The starting design is an antibody Fv set against a DNA-binding helix-turn-helix protein, or possibly one domain of it. HC and LC mark the antibody's heavy and light chains, and numbering is sequential along each chain. All structures and binding effects here are computed, not measured.

Target: MTLREWMAREGLSNQDMGQRLGRAANSVSRWRNGTRLPRPSDLVAIARVTGGEVTANDFFHAPRSGSIQPAQVA

Starting design: VH: QVQLVQSGAEVKKPGSSVKVSCKASGDSISNLAISWVRQAPGQGLEWMGGIIPRNGRTNYAPKFQDTVTITADKSTNTVYMEMRSLRSEDTAVYYCASDWLLFPPEVSRNPWGQGTLVTVSS VL: QSALTQPASVSGSPGQSITISCTGTSSDVGNYYLISWYQQHPGKAPKLMIFDDSKRPSGVSNRFSGSKSGNTASLTISGLQVEDEADYYCSSYNLITQHTVFGGGTKLTVL

Computed backbone of the complex, before any changes:
């Protein structure tokens, strides 16, 4: 499930999620809205807090203007 | 503290199936990710697949995708691995292990089951 | 799916440092991959020694250290002790696919 969907189900604001992750609320906002991809360490933190319901595949979609492209897998 | 206890050793004929259980204690399996890893006699570790019991999501290594089914029963706090169409090369010790990804990084626990020997012989 | 390459064996004397390598392609080691190291004594289940490339679980000696550079991960054991004699496996967890791949294992002998 996407980070947005997970946070909505849990009733969490960007600030609430940021506190759980040890990250800034602005970073959570950018990840939730798709304007920035999480780094590998951020993906680990998100997977741990969400109990694995939100993983890296939930962030890969069509690139946005000014967005960082997904890392090459091969 | 989390512990994983597996079902006992099994002797099977080629073409049959086996279902190995992995019962957790000390926490709910909904707070874990469980992987299955096998080790043939004298050989290395081979990842078979895993499950996130909270949402039932499974992942399988391509080699096992058609023959292995991993399930979870939250009411008995148990994960199962079923392997079908057994062949003699499937003789191995089968381990369940809690994935460190969902386990707090500061916990020194490395919860692997004790292993289940499955012997496949005619 | 790519294999992780480890040397079949390494050896060292008590008190020395040794390094075990784990080499793969960018599909097995790199940006979206997490490396772990496991110790296995004969007849025992594996024990996690290193996770998240370089972190030690509580209770693991600081003689064990992990690093990752490019497509190669390394486990270094300093102050080698007889009880360190075991099989060592690296593993790579793909954050995108959630698949794990193990290396072929390295037998450490302490002489």
């Amino acid at each position: 499930m996407t980070l947005r969907e997970w946070m909505a189900r849990e009733g969490l604001s960007n600030q609430d999620m940021g506190q759980r992750l040890g990250r800034a609320a602005n970073s959570v906002s950018r990840w939730r809205n798709g304007t920035r991809l999480p780094r590998p360490s951020d993906l680990v933190a998100i997977a741990r807090v969400t109990g694995g319901e939100v993983t890296a595949n939930d962030f890969f979609h069509a690139p946005r203007s000014g967005s960082i492209q997904p890392a090459q897998v091969a | 503290q989390v512990q994983l206890v597996q079902s006992g050793a099994e002797v099977k004929k080629p073409g049959s199936s086996v279902k190995v259980s992995c019962k957790a204690s000390g926490d709910s399996i909904s707070n874990l990710a469980i992987s299955w890893v096998r080790q043939a006699p004298g050989q290395g570790l081979e990842w078979m697949g895993g499950i996130i019991p909270r949402n039932g999501r499974t992942n399988y290594a391509p080699k096992f995708q058609d023959t292995v089914t991993i399930t979870a029963d939250k009411s008995t706090n148990t994960v199962y691995m079923e392997m079908r169409s057994l062949r003699s090369e499937d003789t191995a010790v089968y381990y369940c292990a809690s994935d460190w990804l969902l386990f707090p990084p500061e916990v020194s626990r490395n919860p692997w089951g004790q292993g289940t020997l499955v012997t496949v012989s005619s | 799916q790519s294999a992780l390459t480890q040397p079949a064996s390494v050896s060292g004397s008590p008190g020395q440092s040794i390094t075990i390598s784990c080499t793969g392609t960018s599909s097995d080691v790199g940006n979206y991959y997490l490396i772990s190291w496991y110790q296995q004594h004969p007849g025992k289940a594996p024990k996690l020694m290193i996770f998240d490339d370089s972190k030690r679980p509580s209770g693991v000696s600081n003689r064990f250290s992990g690093s990752k550079s490019g497509n190669t991960a390394s486990l270094t054991i300093s102050g080698l002790q007889v009880e360190d004699e075991a099989d060592y496996y690296c593993s790579s967890y793909n954050l995108i696919t959630q698949h794990t791949v193990f290396g072929g294992g390295t037998k450490l002998t302490v002489l």

The Fv sits across a target helix and the loop after it. LC Tyr32, Leu34 and Leu95 cover target Pro40, Leu43 and Val44. HC Trp100, Leu101 and Pro105 surround target Arg48, which forms a salt bridge with LC Asp52, although the positive LC Lys55 is also close.

Along the loop, HC Ile52, Arg54 and Leu102 meet the target's Gly51 to Glu53 stretch, and LC Gln98 rests against target Thr55. Beyond it, LC Ile96 contacts target Phe60 and hydrogen-bonds through its backbone to target Asn57. Each design is compared with the baseline, the best one so far.

## Design 1

LC p.His99Tyr is predicted to be neutral and is not kept. Neither ring makes a lasting target contact from this CDR-L3 position. HC Pro105 leaves target Arg48 at no apparent cost.

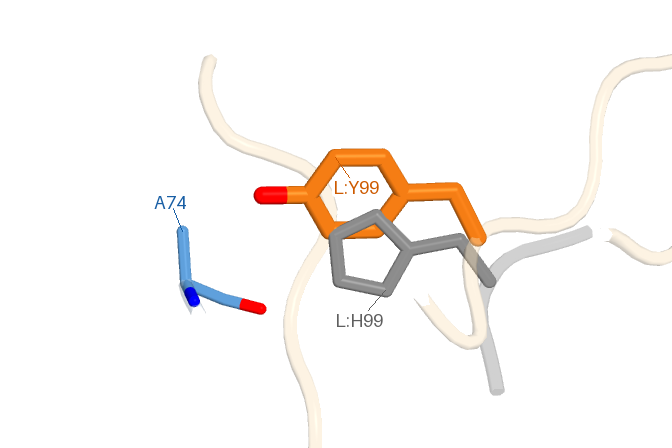
LC p.His99Tyr near target Ala74, with the old binder overlaid on the new pose; in close-ups, old side chains are gray, new ones orange and target residues blue. Here and below, any dashes link polar atoms that lie close in one sampled model; a bond that most other predictions lack is treated as absent in the text.

## Design 2

LC p.Asn31Gly + p.Gln98Glu + p.His99Tyr is superior by the score and becomes the baseline. The Fv repositions, and LC Glu98 hydrogen-bonds to target Thr55, where glutamine only leaned against it. LC Gly31 in CDR-L1 grazes target Pro40 as asparagine did, LC Tyr99 stays unengaged, and HC Pro105 again leaves target Arg48.

A carboxylate is a good partner for threonine, so the new bond is a plausible explanation. However, only the tyrosine has been tested alone, and the glycine may also contribute.

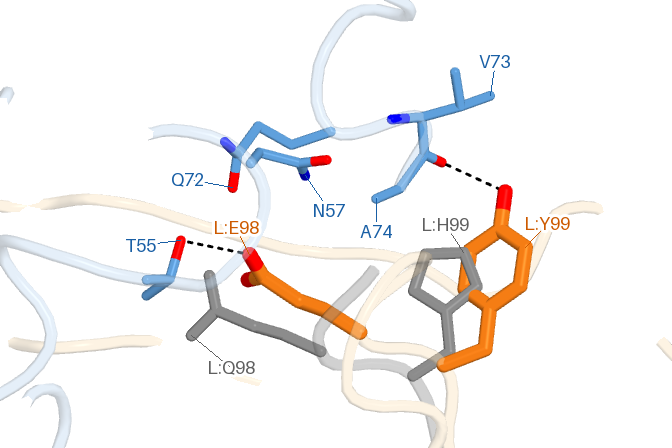
LC p.Gln98Glu + p.His99Tyr with target Thr55, Asn57 and Gln72 to Ala74, the old binder overlaid on the new pose.

## Design 3

HC p.Asn55Thr scores about level with the baseline and is set aside. In CDR-H2, threonine sits more fully against target Glu53 than asparagine does. As the Fv shifts, LC Tyr32 gains contact with target Pro38, but LC Ile96 loses its backbone bond to target Asn57. These changes may cancel.

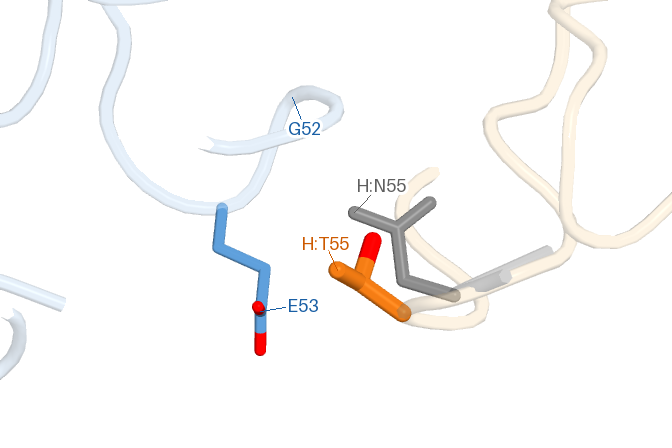
HC p.Asn55Thr beside target Gly52 and Glu53.

## Design 4

LC p.Tyr33Gln is predicted to be neutral, so the baseline stands. The binding geometry moves, but neither side chain at this CDR-L1 position consistently reaches the target.

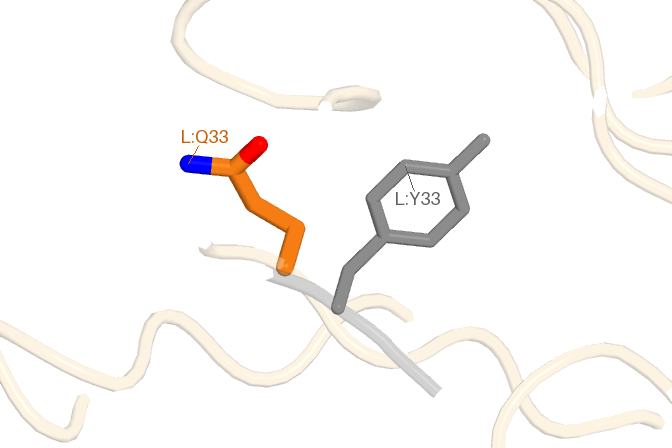
LC p.Tyr33Gln, with no target residue close enough to draw.

## Design 5

HC p.Trp100Tyr is disfavored by the calculation. In the baseline, this CDR-H3 tryptophan hydrogen-bonds through its backbone to target Arg48. Tyrosine only brushes that arginine, and the return of HC Pro105 to it does not compensate. Since the lost bond uses the backbone, the larger indole probably helps by holding the loop in position.

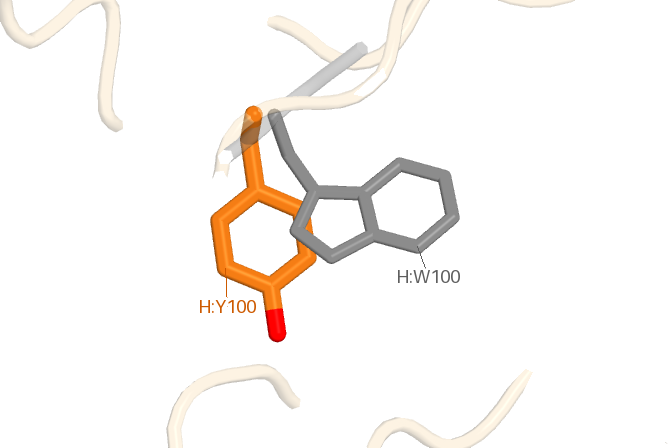
HC p.Trp100Tyr, with no target residue within drawing range.

## Design 6

HC p.Arg57Ser is predicted to be deleterious. The baseline arginine extends from CDR-H2 to hydrogen-bond with target Thr55 and the backbone of target Gly52. Serine loses these bonds and the Fv shifts, suggesting that a donor here needs a long reach.

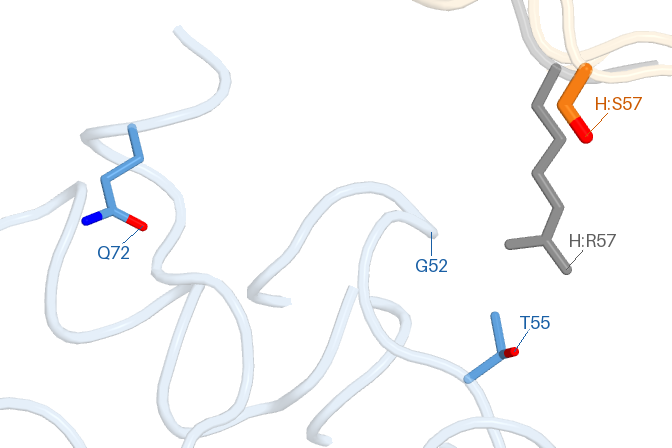
HC p.Arg57Ser with target Gly52, Thr55 and Gln72.

## Design 7

LC p.Tyr33Ser + p.Glu98Phe + p.Tyr99Lys is far inferior by the score, and no reliable binding mode emerges. Of the replaced residues, only LC Glu98 holds the target, through Thr55. Phenylalanine cannot reproduce that hydrogen bond, making it the leading suspect, though the mutations are not separated.

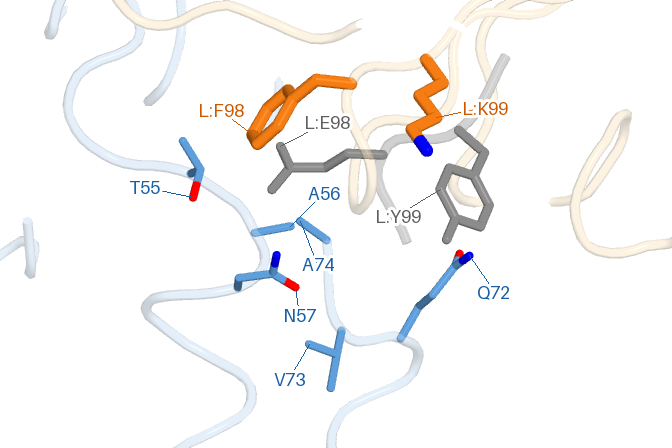
LC p.Glu98Phe + p.Tyr99Lys with target Thr55 to Asn57 and Gln72 to Ala74.

## Design 8

The calculation disfavors HC p.Asn59Trp. Neither residue at this CDR-H2 position engages the target steadily, yet the Fv moves. LC Tyr32 loses a baseline hydrogen bond to the backbone of target Pro38, while LC Lys55 draws away from the like-charged target Arg48. The bulky ring may do its harm indirectly.

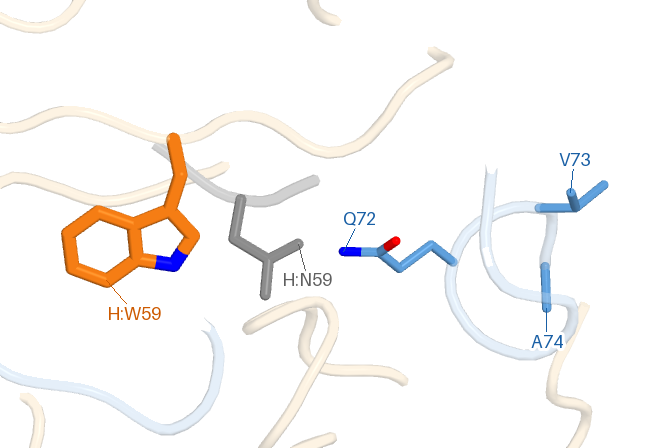
HC p.Asn59Trp near target Gln72, Val73 and Ala74.

## Design 9

LC p.Leu34Asn is predicted to be strongly deleterious, leaving the Fv without a dependable placement. The CDR-L1 leucine lies against target Val44. Asparagine is similar in size but polar, and a valine side chain offers it nothing to hydrogen-bond with, so this spot appears to need hydrophobic contact.

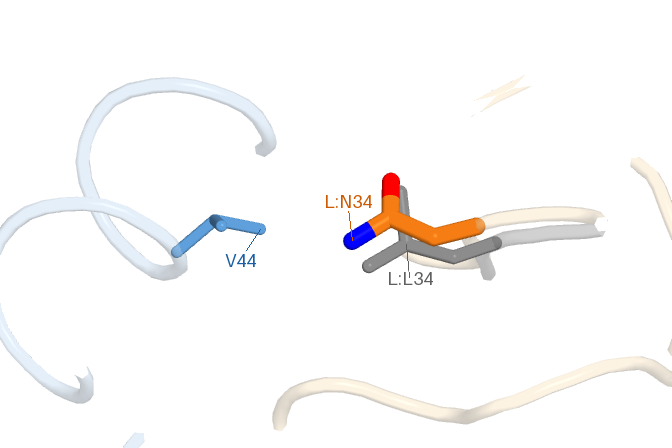
LC p.Leu34Asn beside target Val44, the variant overlaid on the earlier design's pose.

## Design 10

HC p.Arg57Ser + HC p.Asn59Phe + LC p.Ile96Thr is heavily disfavored, and the calculation settles on no convincing complex. The serine is already costly alone. The phenylalanine adds bulk at a non-contacting position, and the threonine puts a smaller, more polar group where LC Ile96 meets target Phe60 and Asn57. Either could deepen the loss.

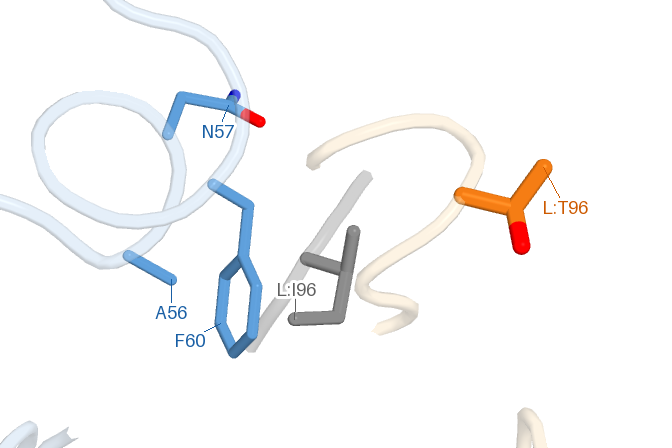
LC p.Ile96Thr with target Ala56, Asn57 and Phe60, the variant overlaid on the earlier design's pose.

## Design 11

LC p.Leu95Met is predicted to be neutral and is not carried forward. This CDR-L3 residue keeps its contact with target Pro40 but trades Val44 for Leu43. In the adjusted complex, HC Phe103 gains a backbone bond to target Arg48. The patch seems to accept either sizeable hydrophobic side chain.

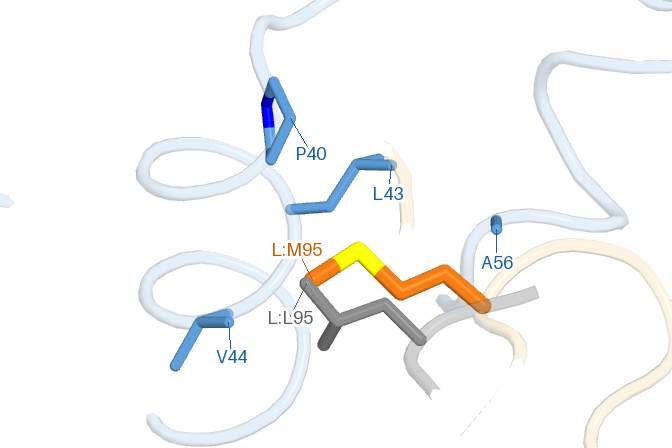
LC p.Leu95Met among target Pro40, Leu43, Val44 and Ala56.

## Design 12

HC p.Asn55Tyr + LC p.Ile96Arg + LC p.Tyr99Val is inferior by the score. HC Tyr55 improves on asparagine's slight contact with target Glu53 and hydrogen-bonds to the backbone of target Thr50. LC Arg96 still meets target Phe60, and LC Val99 stays unengaged.

However, the Fv shifts, losing the backbone bonds from LC position 96 to target Asn57 and from HC Trp100 to target Arg48. Those losses may outweigh the gains, though no single mutation can be blamed.

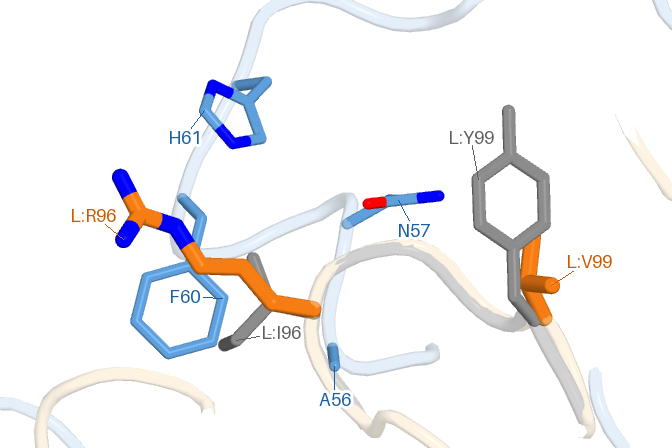
LC p.Ile96Arg + p.Tyr99Val with target Ala56, Asn57, Phe60 and His61, the old binder overlaid on the new pose.

## Design 13

LC p.Glu98Leu is predicted to be severely deleterious, with no trustworthy docking arrangement. This isolates a position changed in design 7. Leucine cannot replace glutamate's hydrogen bond to target Thr55. Since the starting glutamine also supports a modelled complex, the requirement looks like polarity and not strictly charge.

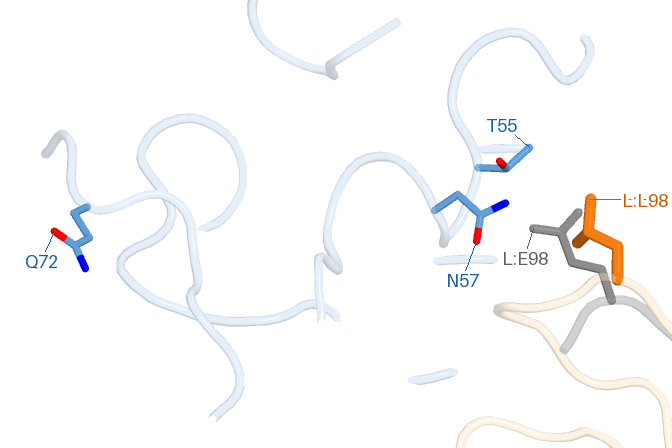
LC p.Glu98Leu with target Thr55, Asn57 and Gln72.

## Design 14

HC p.Asn55Thr + p.Leu102Ser is favored by the calculation and becomes the baseline. HC Thr55 again settles against target Glu53, while HC Ser102 in CDR-H3 gives up leucine's contact with target Gly51. The Fv reseats, bringing HC Trp100 onto target Val44 and Ala47, and HC Leu101 onto target Gly52. HC Leu101 loses its backbone bond to target Arg48, as does LC Tyr32 to target Pro38.

The threonine alone is neutral in design 3, which points to the serine or the pairing. A smaller side chain may let its hydrophobic neighbors fit more closely.

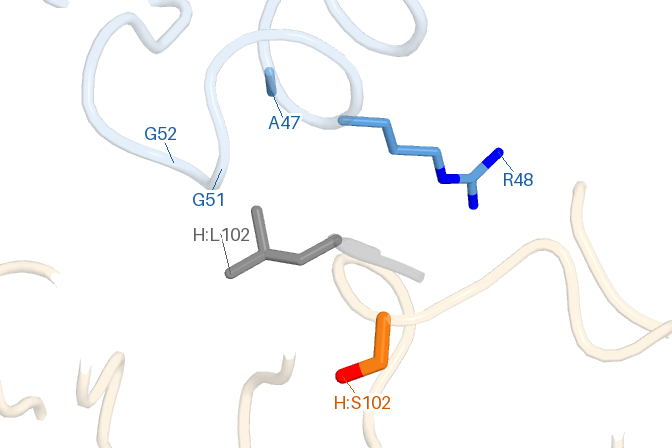
HC p.Leu102Ser with target Ala47, Arg48, Gly51 and Gly52.

## Design 15

HC p.Leu101Tyr + LC p.Gly31Ile is much inferior by the score. HC Leu101 fits against target Ala47, Arg48 and Gly52, whereas tyrosine moves to Val44, and HC Trp100 slides from Val44 toward Gly51 and Gly52. LC Ile31 loses glycine's slight contact with target Pro40.

The salt bridge from LC Asp52 to target Arg48 breaks, and HC Arg54 approaches the similarly charged target Arg9. Added bulk plausibly displaces the interface, but either mutation could be responsible.

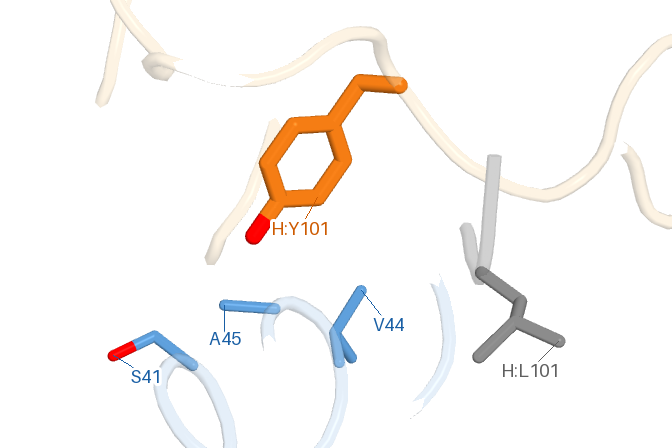
HC p.Leu101Tyr with target Ser41, Val44 and Ala45, the old binder overlaid on the new pose.

## Design 16

LC p.Tyr33Gln is predicted to be beneficial on this baseline and is kept. The same mutation is neutral in design 4, so its effect may depend on the intervening HC changes. Neither residue holds a stable target contact, and the contacts do not explain the gain.

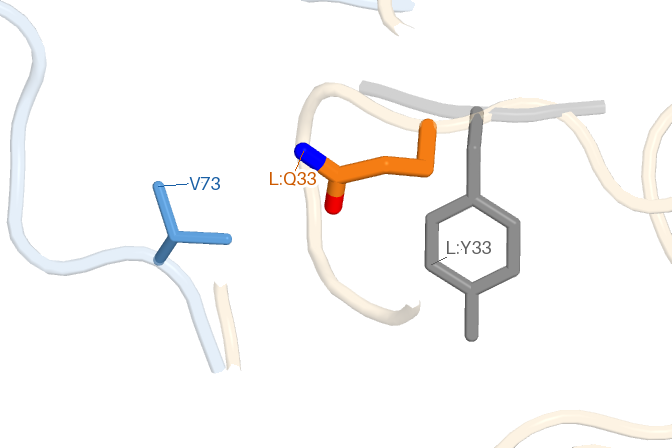
LC p.Tyr33Gln near target Val73.

## Design 17

LC p.Leu95Gly is strongly disfavored by the calculation, which finds no credible bound arrangement. Glycine removes the side chain covering target Pro40 and Val44 and may loosen CDR-L3. Given methionine's tolerance earlier, hydrophobic bulk seems to be what matters here.

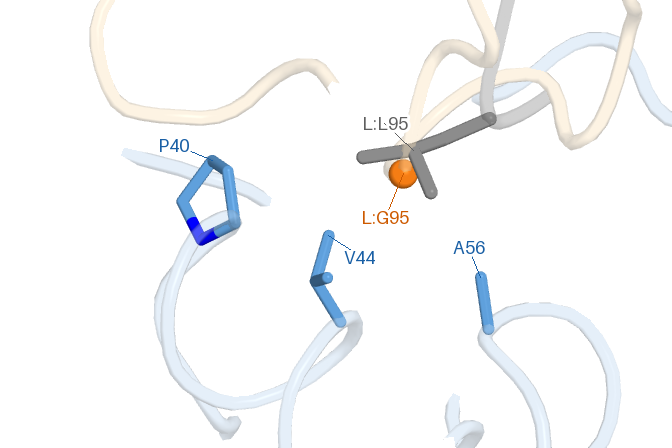
LC p.Leu95Gly with target Pro40, Val44 and Ala56.

## The final design

Design 16 is the best overall, carrying HC p.Asn55Thr + p.Leu102Ser and LC p.Asn31Gly + p.Tyr33Gln + p.Gln98Glu + p.His99Tyr. Its predicted binding is far better than the starting design's, with moderate confidence in the modelled interface.

Final design: VH: QVQLVQSGAEVKKPGSSVKVSCKASGDSISNLAISWVRQAPGQGLEWMGGIIPRTGRTNYAPKFQDTVTITADKSTNTVYMEMRSLRSEDTAVYYCASDWLSFPPEVSRNPWGQGTLVTVSS VL: QSALTQPASVSGSPGQSITISCTGTSSDVGGYQLISWYQQHPGKAPKLMIFDDSKRPSGVSNRFSGSKSGNTASLTISGLQVEDEADYYCSSYNLITEYTVFGGGTKLTVL

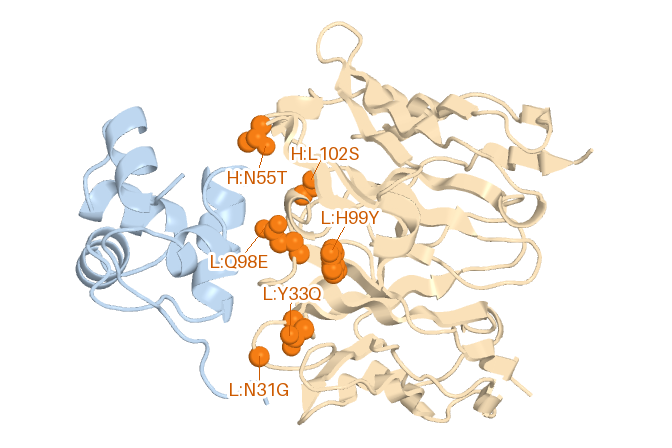
The whole final complex, with the target pale blue, the binder pale orange and side chains that differ from the start as orange spheres.

## What the target wants

The predictions favor hydrophobic cover over target Pro40, Leu43, Val44 and Phe60, supplied by LC Tyr32, Leu34, Ile96 and a leucine or methionine at LC 95. Further along the helix, they favor HC Trp100 and Leu101 around target Ala47 and Arg48, with a small neighbor at HC 102 when paired with HC Thr55 against target Glu53.

The final model also retains the LC Asp52 salt bridge and HC Trp100 backbone bond to target Arg48, plus the LC Ile96 backbone bond to target Asn57. Near target Thr55, the calculations prefer a polar side chain at LC 98 and a long donor at HC 57, although neither is among the final model's steady contacts.

They argue against a polar LC 34, glycine at LC 95, a hydrophobic LC 98, a short HC 57, a smaller ring at HC 100 and a bulky one at HC 59. Enlarging HC 101 and LC 31 together is also disfavored.